# Shaping a minibinder against a bacterial STAS domain protein

The surface this binder covers, on a bacterial STAS domain-containing protein, is a patch of aromatic and aliphatic side chains on helices, bordered by polar loops. The 63-residue minibinder lays its second and third helices across it. Every structure and binding effect here is a computer prediction, with nothing measured.

Target sequence: MATLKNQKVKIMILKLDRDIDVSDMEQICGIIDHSRGKGYTFFILDLGAVNHVNFLGLRRLSQAAERQREAGGELALTGVNGYLKNIFQIVGVYKDFQYVTSCCNGIQQIQKDQQIQDLDVAVINGKSFKGLGKASVNSAGLQNY

Starting binder: SPEVTDEEFERLFAYLDEKAENPETRSKAEDMKQMAEEARSSVDDPERRRKIFNTVIAMRDFL

Folding the sequences together gives this model.
Amino acid sequence: MATLKNQKVKIMILKLDRDIDVSDMEQICGIIDHSRGKGYTFFILDLGAVNHVNFLGLRRLSQAAERQREAGGELALTGVNGYLKNIFQIVGVYKDFQYVTSCCNGIQQIQKDQQIQDLDVAVINGKSFKGLGKASVNSAGLQNY
Amino acid sequence: SPEVTDEEFERLFAYLDEKAENPETRSKAEDMKQMAEEARSSVDDPERRRKIFNTVIAMRDFL
């Protein structure tokens, strides 16, 4: 007889507040994977304050979304503007993600889908999102994308 | 150089117009044209305009 001991939906939210280069994307995917290792199989990435993403990192994000699905969860995006949507569509990754209208609506949709009301929601703000040894450099070639 | 010239935009548009004639690439080419047109007409910051232009140039590999 299987007993469900943990009935909480564990959701990690990462709120970003700047342009996302390739190094940032690697760190984001690391946060997603690390959070999943702590039981946060549902992850919401809030792009509402993001005006640009370097497209070279998007396949890695798509692979992170697949890993969330393989764990029985999801990677959901919110705040994707028309410019970012165009990049996602051109690269061919637009359909790889779930989209929610807000972080709040995303949480409610996950609760509904899982049929579980109890929440464990953790939020990482852009200020807490740390570059792993990232130097502040004028790398015009790398940042011109 | 941070300033994207009119000649640079015109060459990009000519390339994308050609790709938009092909049904296999039309949808992506039209999206890229929209991005480039918005960068040309609506983005005031020359460095931002260059970043978007260079992004569209690099994404030609998906056509």
């Amino acid at each position: 007889m299987a007993t469900l001991k943990n009935q909480k939906v564990k959701i990690m939210i990462l709120k970003l507040d700047r342009d996302i280069d390739v190094s940032d994307m690697e760190q984001i995917c690391g946060i997603i994977d690390h959070s999943r290792g702590k039981g946060y199989t549902f992850f919401i990435l809030d792009l509402g304050a993001v005006n640009h993403v370097n497209f070279l990192g998007l396949r890695r994000l798509s692979q992170a979304a697949e890993r969330q699905r393989e764990a029985g969860g999801e990677l959901a995006l919110t705040g994707v503007n028309g410019y970012l949507k165009n990049i996602f569509q051109i690269v061919g990754v637009y359909k790889d993600f779930q989209y929610v209208t807000s972080c709040c609506n995303g949480i409610q949709q996950i609760q509904k889908d899982q049929q579980i009301q109890d929440l464990d929601v953790a939020v990482i703000n852009g200020k807490s999102f740390k570059g792993l040894g990232k130097a502040s450099v004028n790398s015009a070639g790398l940042q011109n994308y | 150089s941070p300033e994207v010239t009119d000649e640079e935009f015109e060459r990009l548009f000519a390339y994308l117009d050609e790709k938009a004639e092909n049904p296999e690439t039309r949808s992506k080419a039209e999206d890229m044209k929209q991005m480039a047109e918005e960068a040309r007409s609506s983005v005031d910051d020359p460095e931002r305009r260059r970043k978007i232009f260079n992004t569209v140039i690099a994404m030609r590999d998906f056509l």

Every swap is made in the binder. Each variant is built on the running best and compared with it, beginning with the starting design.

## Variant 1

The first swap is methionine 35 to tyrosine, in helix 2, where the methionine lies against the target's Tyr83, Asn86 and Ile87. It is expected to hurt badly, and the binder cannot be placed reliably. A rigid ring probably fits poorly where a flexible chain could bend.

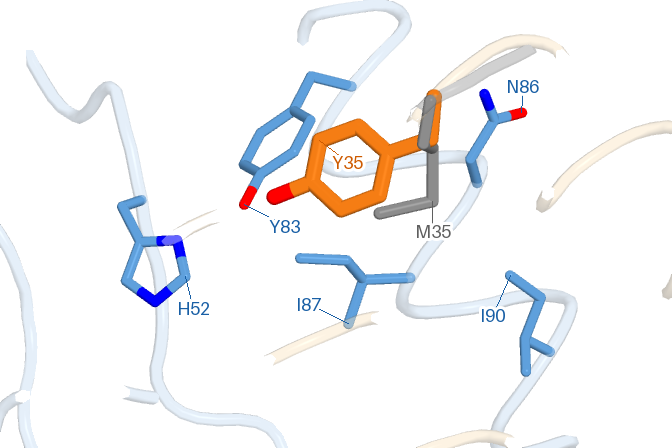
Methionine 35 to tyrosine, overlaid on the earlier pose near Tyr83, Asn86 and Ile87, with the old side chain gray, the new one orange and target residues blue. These views use one predicted model apiece and draw its polar contacts as dashes; the text follows the consensus of the predictions, so the two can differ.

## Variant 2

Helix 3 takes lysine 51 to valine, methionine 59 to phenylalanine and phenylalanine 62 to leucine. The lysine forms a salt bridge with the target's Asp19, while the other two share its hydrophobic patch around Phe55 and Ile90.

The combination is expected to hurt severely, leaving no trustworthy pose. Lost charge, altered packing or both could be responsible.

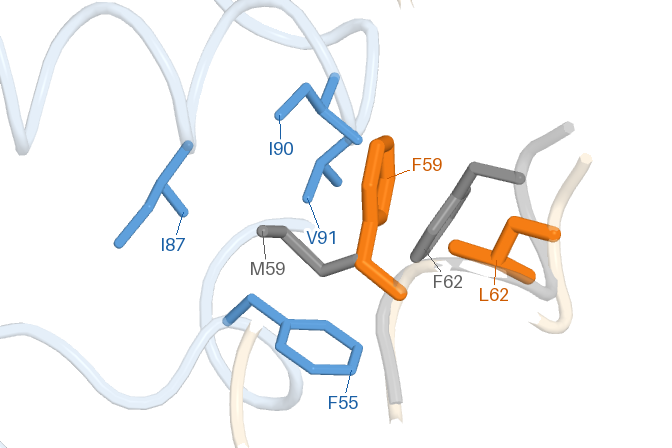
Methionine 59 to phenylalanine and phenylalanine 62 to leucine, overlaid on the earlier pose by the target's Phe55, Ile87, Ile90 and Val91.

## Variant 3

Here the swaps are aspartate 31 to glutamate, methionine 35 to isoleucine and isoleucine 52 to phenylalanine. Asp31 touches the target's Ile90, and the other two meet its Tyr83.

They are expected to hurt greatly, and the binder's position becomes uncertain. Reshaping both neighbors of Tyr83 may spoil the fit.

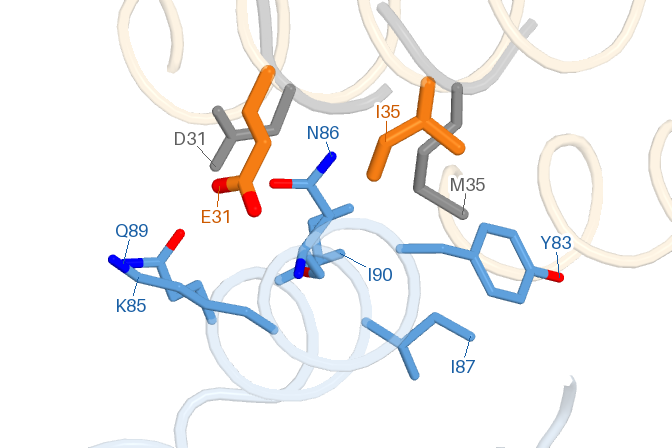
Methionine 35 to isoleucine and aspartate 31 to glutamate, overlaid on the earlier pose near the target's Tyr83, Asn86 and Ile90.

## Variant 4

Lysine 51 to threonine changes the residue that pairs with the target's Asp19 and leans on its His52. This one swap is expected to hurt badly, with no dependable pose. Threonine is short and neutral, so it likely cannot replace the lysine's reach or charge.

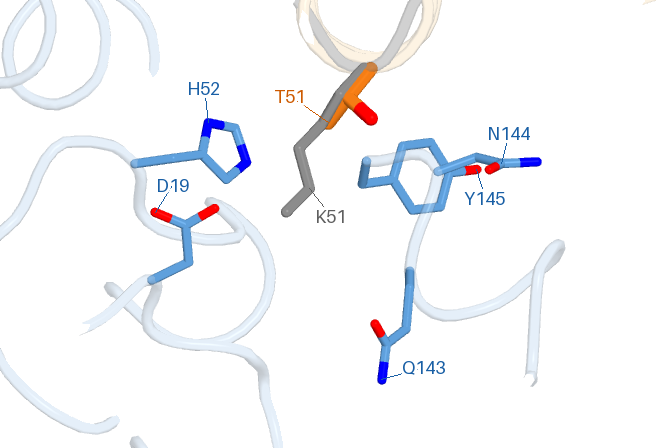
Lysine 51 to threonine, overlaid on the earlier pose beside the target's Asp19 and His52.

## Variant 5

Next is arginine 48 to serine. From helix 3, the arginine makes a salt bridge to the target's Asp19 and a hydrogen bond to the backbone of its Asn51.

The swap is expected to hurt severely, and the complex is no longer predicted with confidence. Serine is probably too short to reach these loops.

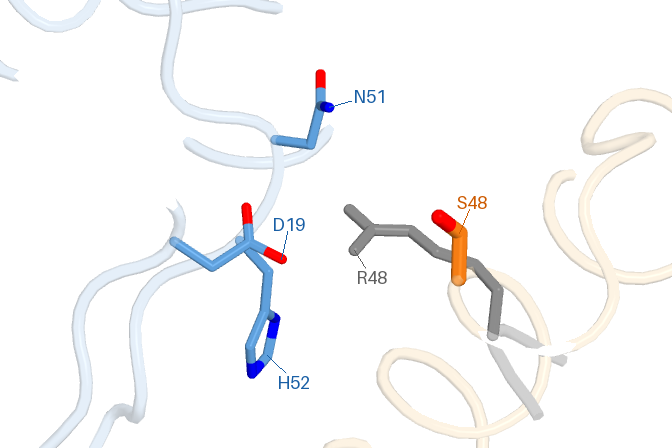
Arginine 48 to serine, with the target's Asp19, Asn51 and His52.

## Variant 6

This variant combines lysine 28 to isoleucine, methionine 32 to proline and arginine 48 to valine. The first two touch the target's Ile90, with Lys28 hydrogen bonding to its backbone, and Arg48 holds the target's loops.

Together they are expected to hurt greatly, and no convincing pose emerges. Any could be at fault: isoleucine and valine have no side-chain donors, and proline tends to break helices.

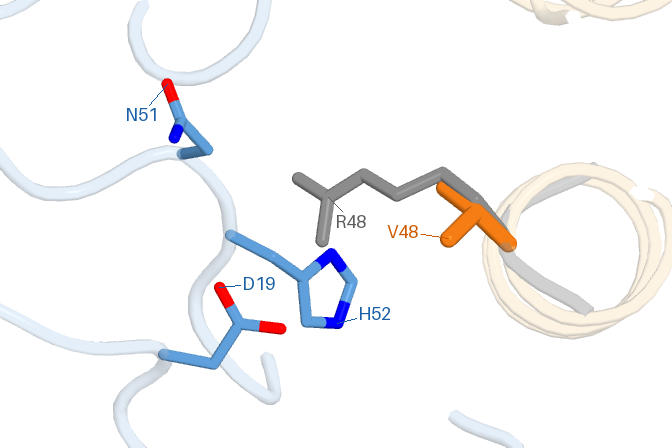
Arginine 48 to valine, overlaid on the earlier pose near the target's Asp19, Asn51 and His52.

## Variant 7

Isoleucine 52 to threonine alters a helix 3 residue resting against the target's Tyr83. It is expected to hurt.

Threonine still touches the ring, but the binder's Arg48 loses its hold on the target's Asn51. A smaller, more polar side chain may support this end of the interface less well.

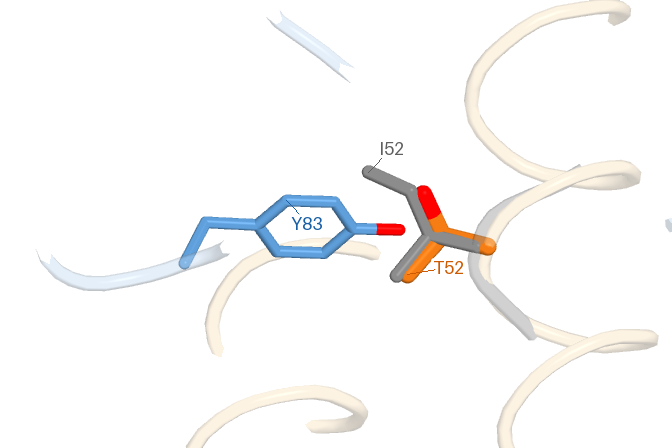
Isoleucine 52 to threonine beside the target's Tyr83.

## Variant 8

Glutamine 34 to glutamate changes a helix 2 residue that only grazes the target's Asn86. The swap is expected to help, and this becomes the running best.

Glu34 now hydrogen bonds to Asn86, plausibly because a carboxylate is a strong acceptor for the asparagine's amide. The binder's Asp31, Glu38 and Thr55 also gain contact with the target's Asn86, Tyr83 and Phe55, respectively.

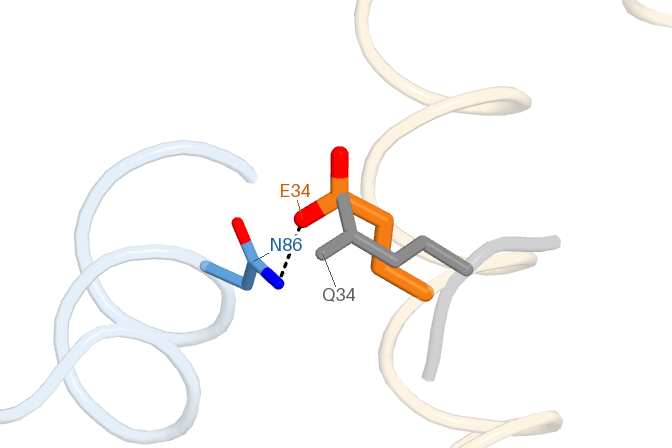
Glutamine 34 to glutamate beside the target's Asn86.

## Variant 9

With Glu34 carried forward, the swaps are proline 2 to glycine, lysine 51 to glutamine and aspartate 61 to glutamine. Only the lysine steadily touches the target, at Asp19, His52 and Tyr145.

The set is expected to hurt badly. Gly2 stays clear of the target and Gln61 just brushes its Phe55. Gln51 hydrogen bonds to Asp19, likely a poor substitute for the salt bridge.

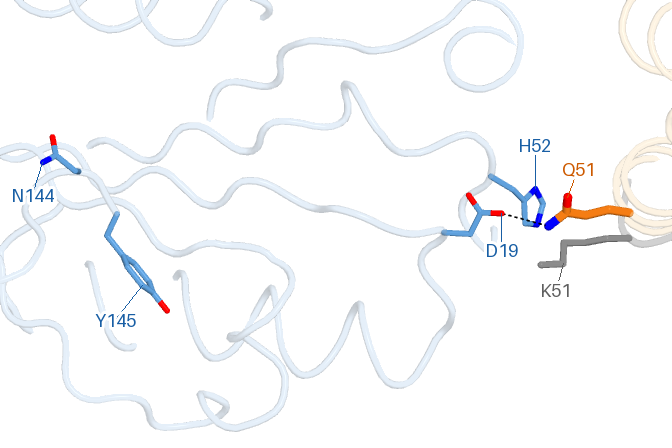
Lysine 51 to glutamine among the target's Asp19, His52 and Tyr145.

## Variant 10

Methionine 32 to phenylalanine comes with threonine 55 to alanine and phenylalanine 62 to isoleucine. On the target, the methionine touches Ile90, the threonine His52 and Phe55, and the phenylalanine Phe55, Ile90 and Val91.

These swaps are expected to hurt severely, leaving the pose unresolved. Adding bulk on one helix while trimming the other may leave an uneven face.

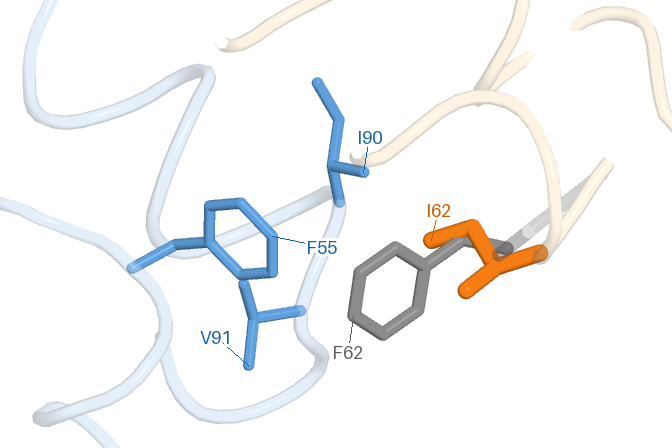
Phenylalanine 62 to isoleucine, overlaid on the earlier pose by the target's Phe55, Ile90 and Val91.

## Variant 11

Now come aspartate 31 to isoleucine, lysine 51 to phenylalanine and threonine 55 to asparagine. On the target, the aspartate meets Asn86 and Ile90, the lysine pairs with Asp19, and the threonine touches His52 and Phe55.

The trio is expected to hurt. Ile31 adds contact with the target's Gln89, but Phe51 forms no salt bridge, Asn55 makes only faint contact, and Glu34 loses its hydrogen bond. The losses apparently outweigh the added packing.

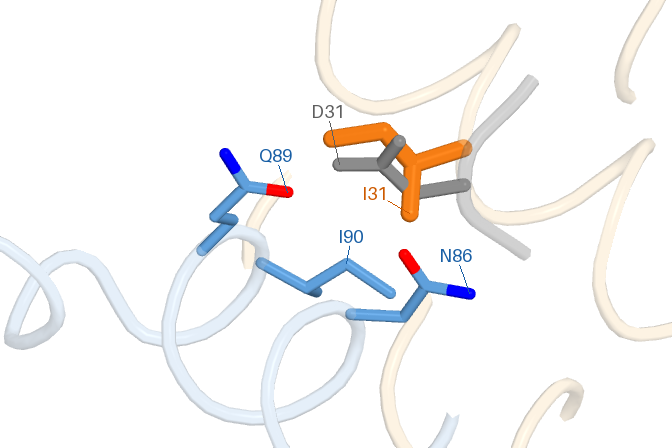
Aspartate 31 to isoleucine with the target's Asn86, Gln89 and Ile90.

## Variant 12

Lysine 51 to glutamine returns on its own, replacing the partner of the target's Asp19, His52 and Tyr145. It is expected to hurt greatly.

Of these, glutamine keeps only His52, and the binder's Glu34 lets go of the target's Asn86. This swap alone could account for variant 9, and it suggests that length without charge is insufficient.

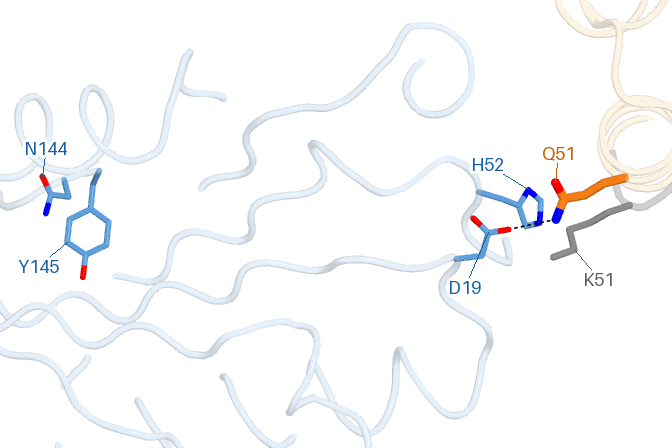
Lysine 51 to glutamine with the target's Asp19, His52 and Tyr145.

## Variant 13

This one carries glutamate 38 to glycine, methionine 59 to glutamine and phenylalanine 62 to leucine. Glu38 touches the target's Tyr83, and the others cover its Phe55 and Ile90.

The changes are expected to hurt badly, with no reliable placement. A polar amide in the hydrophobic patch is one suspect, alongside the lost ring and a helix-loosening glycine.

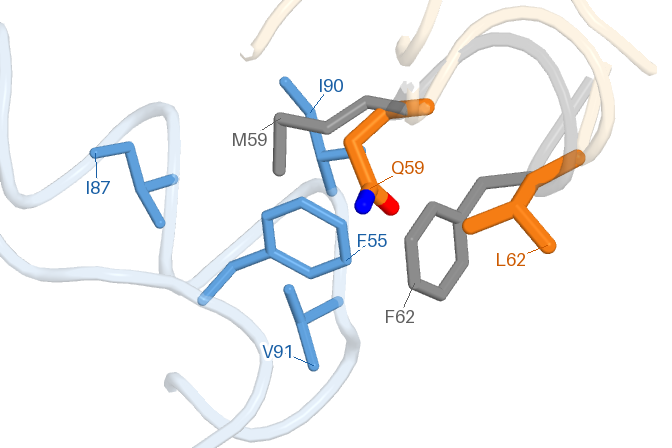
Methionine 59 to glutamine and phenylalanine 62 to leucine, overlaid on the earlier pose by the target's Phe55, Ile87, Ile90 and Val91.

## Variant 14

Aspartate 31 to glutamine, methionine 32 to tyrosine and phenylalanine 62 to methionine all change residues touching the target's Ile90. They are expected to hurt severely, and the pose is again uncertain. Ile90 may need closely fitted neighbors, though the swaps' effects cannot be separated.

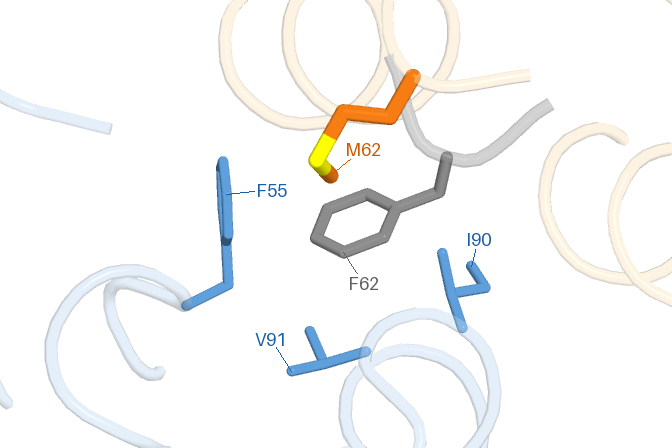
Phenylalanine 62 to methionine, overlaid on the earlier pose by the target's Phe55, Ile90 and Val91.

## Variant 15

The swaps are aspartate 31 to leucine, alanine 58 to glycine and methionine 59 to leucine. On the target, the aspartate touches Asn86 and Ile90, the alanine Phe55 and Tyr145, and the methionine Phe55, Ile87 and Ile90.

The combination is expected to help, and all three pass into the running best. Leu31 extends to the target's Gln89, Leu59 keeps Phe55 and Ile90, and Gly58 hardly makes contact. The binder's Glu38 and Arg48 lose some packing. Replacing a charge beside Ile90 with a hydrophobic chain is a plausible gain, but no swap can be credited alone.

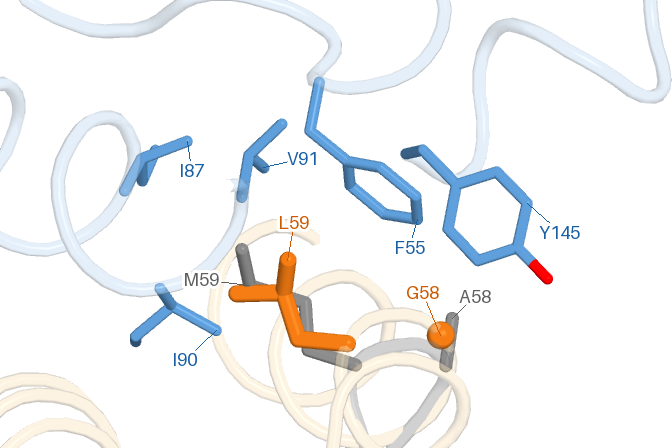
Methionine 59 to leucine and alanine 58 to glycine, with the target's Phe55, Ile87, Ile90 and Tyr145.

## Variant 16

Lysine 28 to phenylalanine joins glutamate 38 to valine and lysine 51 to arginine. Lys28 bonds to the backbone of the target's Ile90, Glu38 now skims its Tyr83, and Lys51 pairs with its Asp19.

This mix is expected to hurt greatly, and no credible pose is found. Arginine preserves the charge, so its different shape or the loss of Lys28's hydrogen bond may matter.

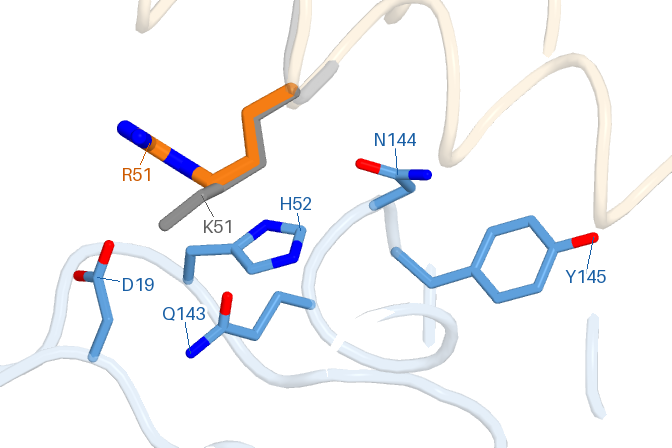
Lysine 51 to arginine, overlaid on the earlier pose beside the target's Asp19 and His52.

## Variant 17

Helix 3 takes lysine 51 to glutamine, threonine 55 to asparagine and leucine 59 to methionine. On the target, the lysine holds Asp19 and His52, the threonine His52 and Phe55, and the leucine Phe55 and Ile90.

The variant is expected to hurt badly. Gln51 and Asn55 hydrogen bond to the target's Asp19 and Tyr83, respectively, and Met59 regains its Ile87. Yet the salt bridge and Glu34's hydrogen bond disappear, and variant 12 makes the glutamine the likeliest cause.

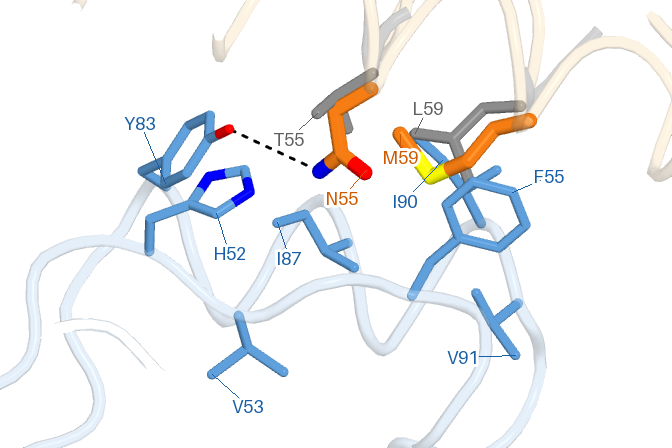
Threonine 55 to asparagine and leucine 59 to methionine, with the target's His52, Phe55, Tyr83 and Ile87.

## The resulting design

The overall best is variant 15, carrying Leu31, Glu34, Gly58 and Leu59. Its interface is modelled with confidence, and it is predicted to bind far better than the start.

Final binder: SPEVTDEEFERLFAYLDEKAENPETRSKAELMKEMAEEARSSVDDPERRRKIFNTVIGLRDFL

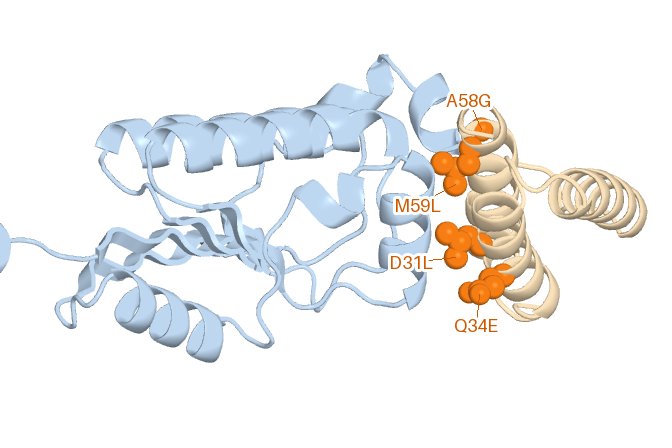
The final complex, with the target pale blue, the binder pale orange and side chains that differ from the start as orange spheres.

## What this target wants

The predictions favor hydrophobic cover for the target's Phe55, Ile90 and Val91, supplied by the binder's Leu31, Met32, Leu59 and Phe62, though these were only varied in combinations. Against the target's Tyr83, they favor a flexible methionine at binder position 35 and a nonpolar isoleucine at 52.

Around the edge, they favor long, charged side chains. The binder's Lys51 pairs with the target's Asp19, Glu34 hydrogen bonds to Asn86, and Arg48 and Lys28 reach the backbone of Asn51 and Ile90, respectively.

The clearest things to avoid, by these predictions, are a neutral residue at binder position 51, a short one at 48, a bulky ring at 35 and a small polar one at 52.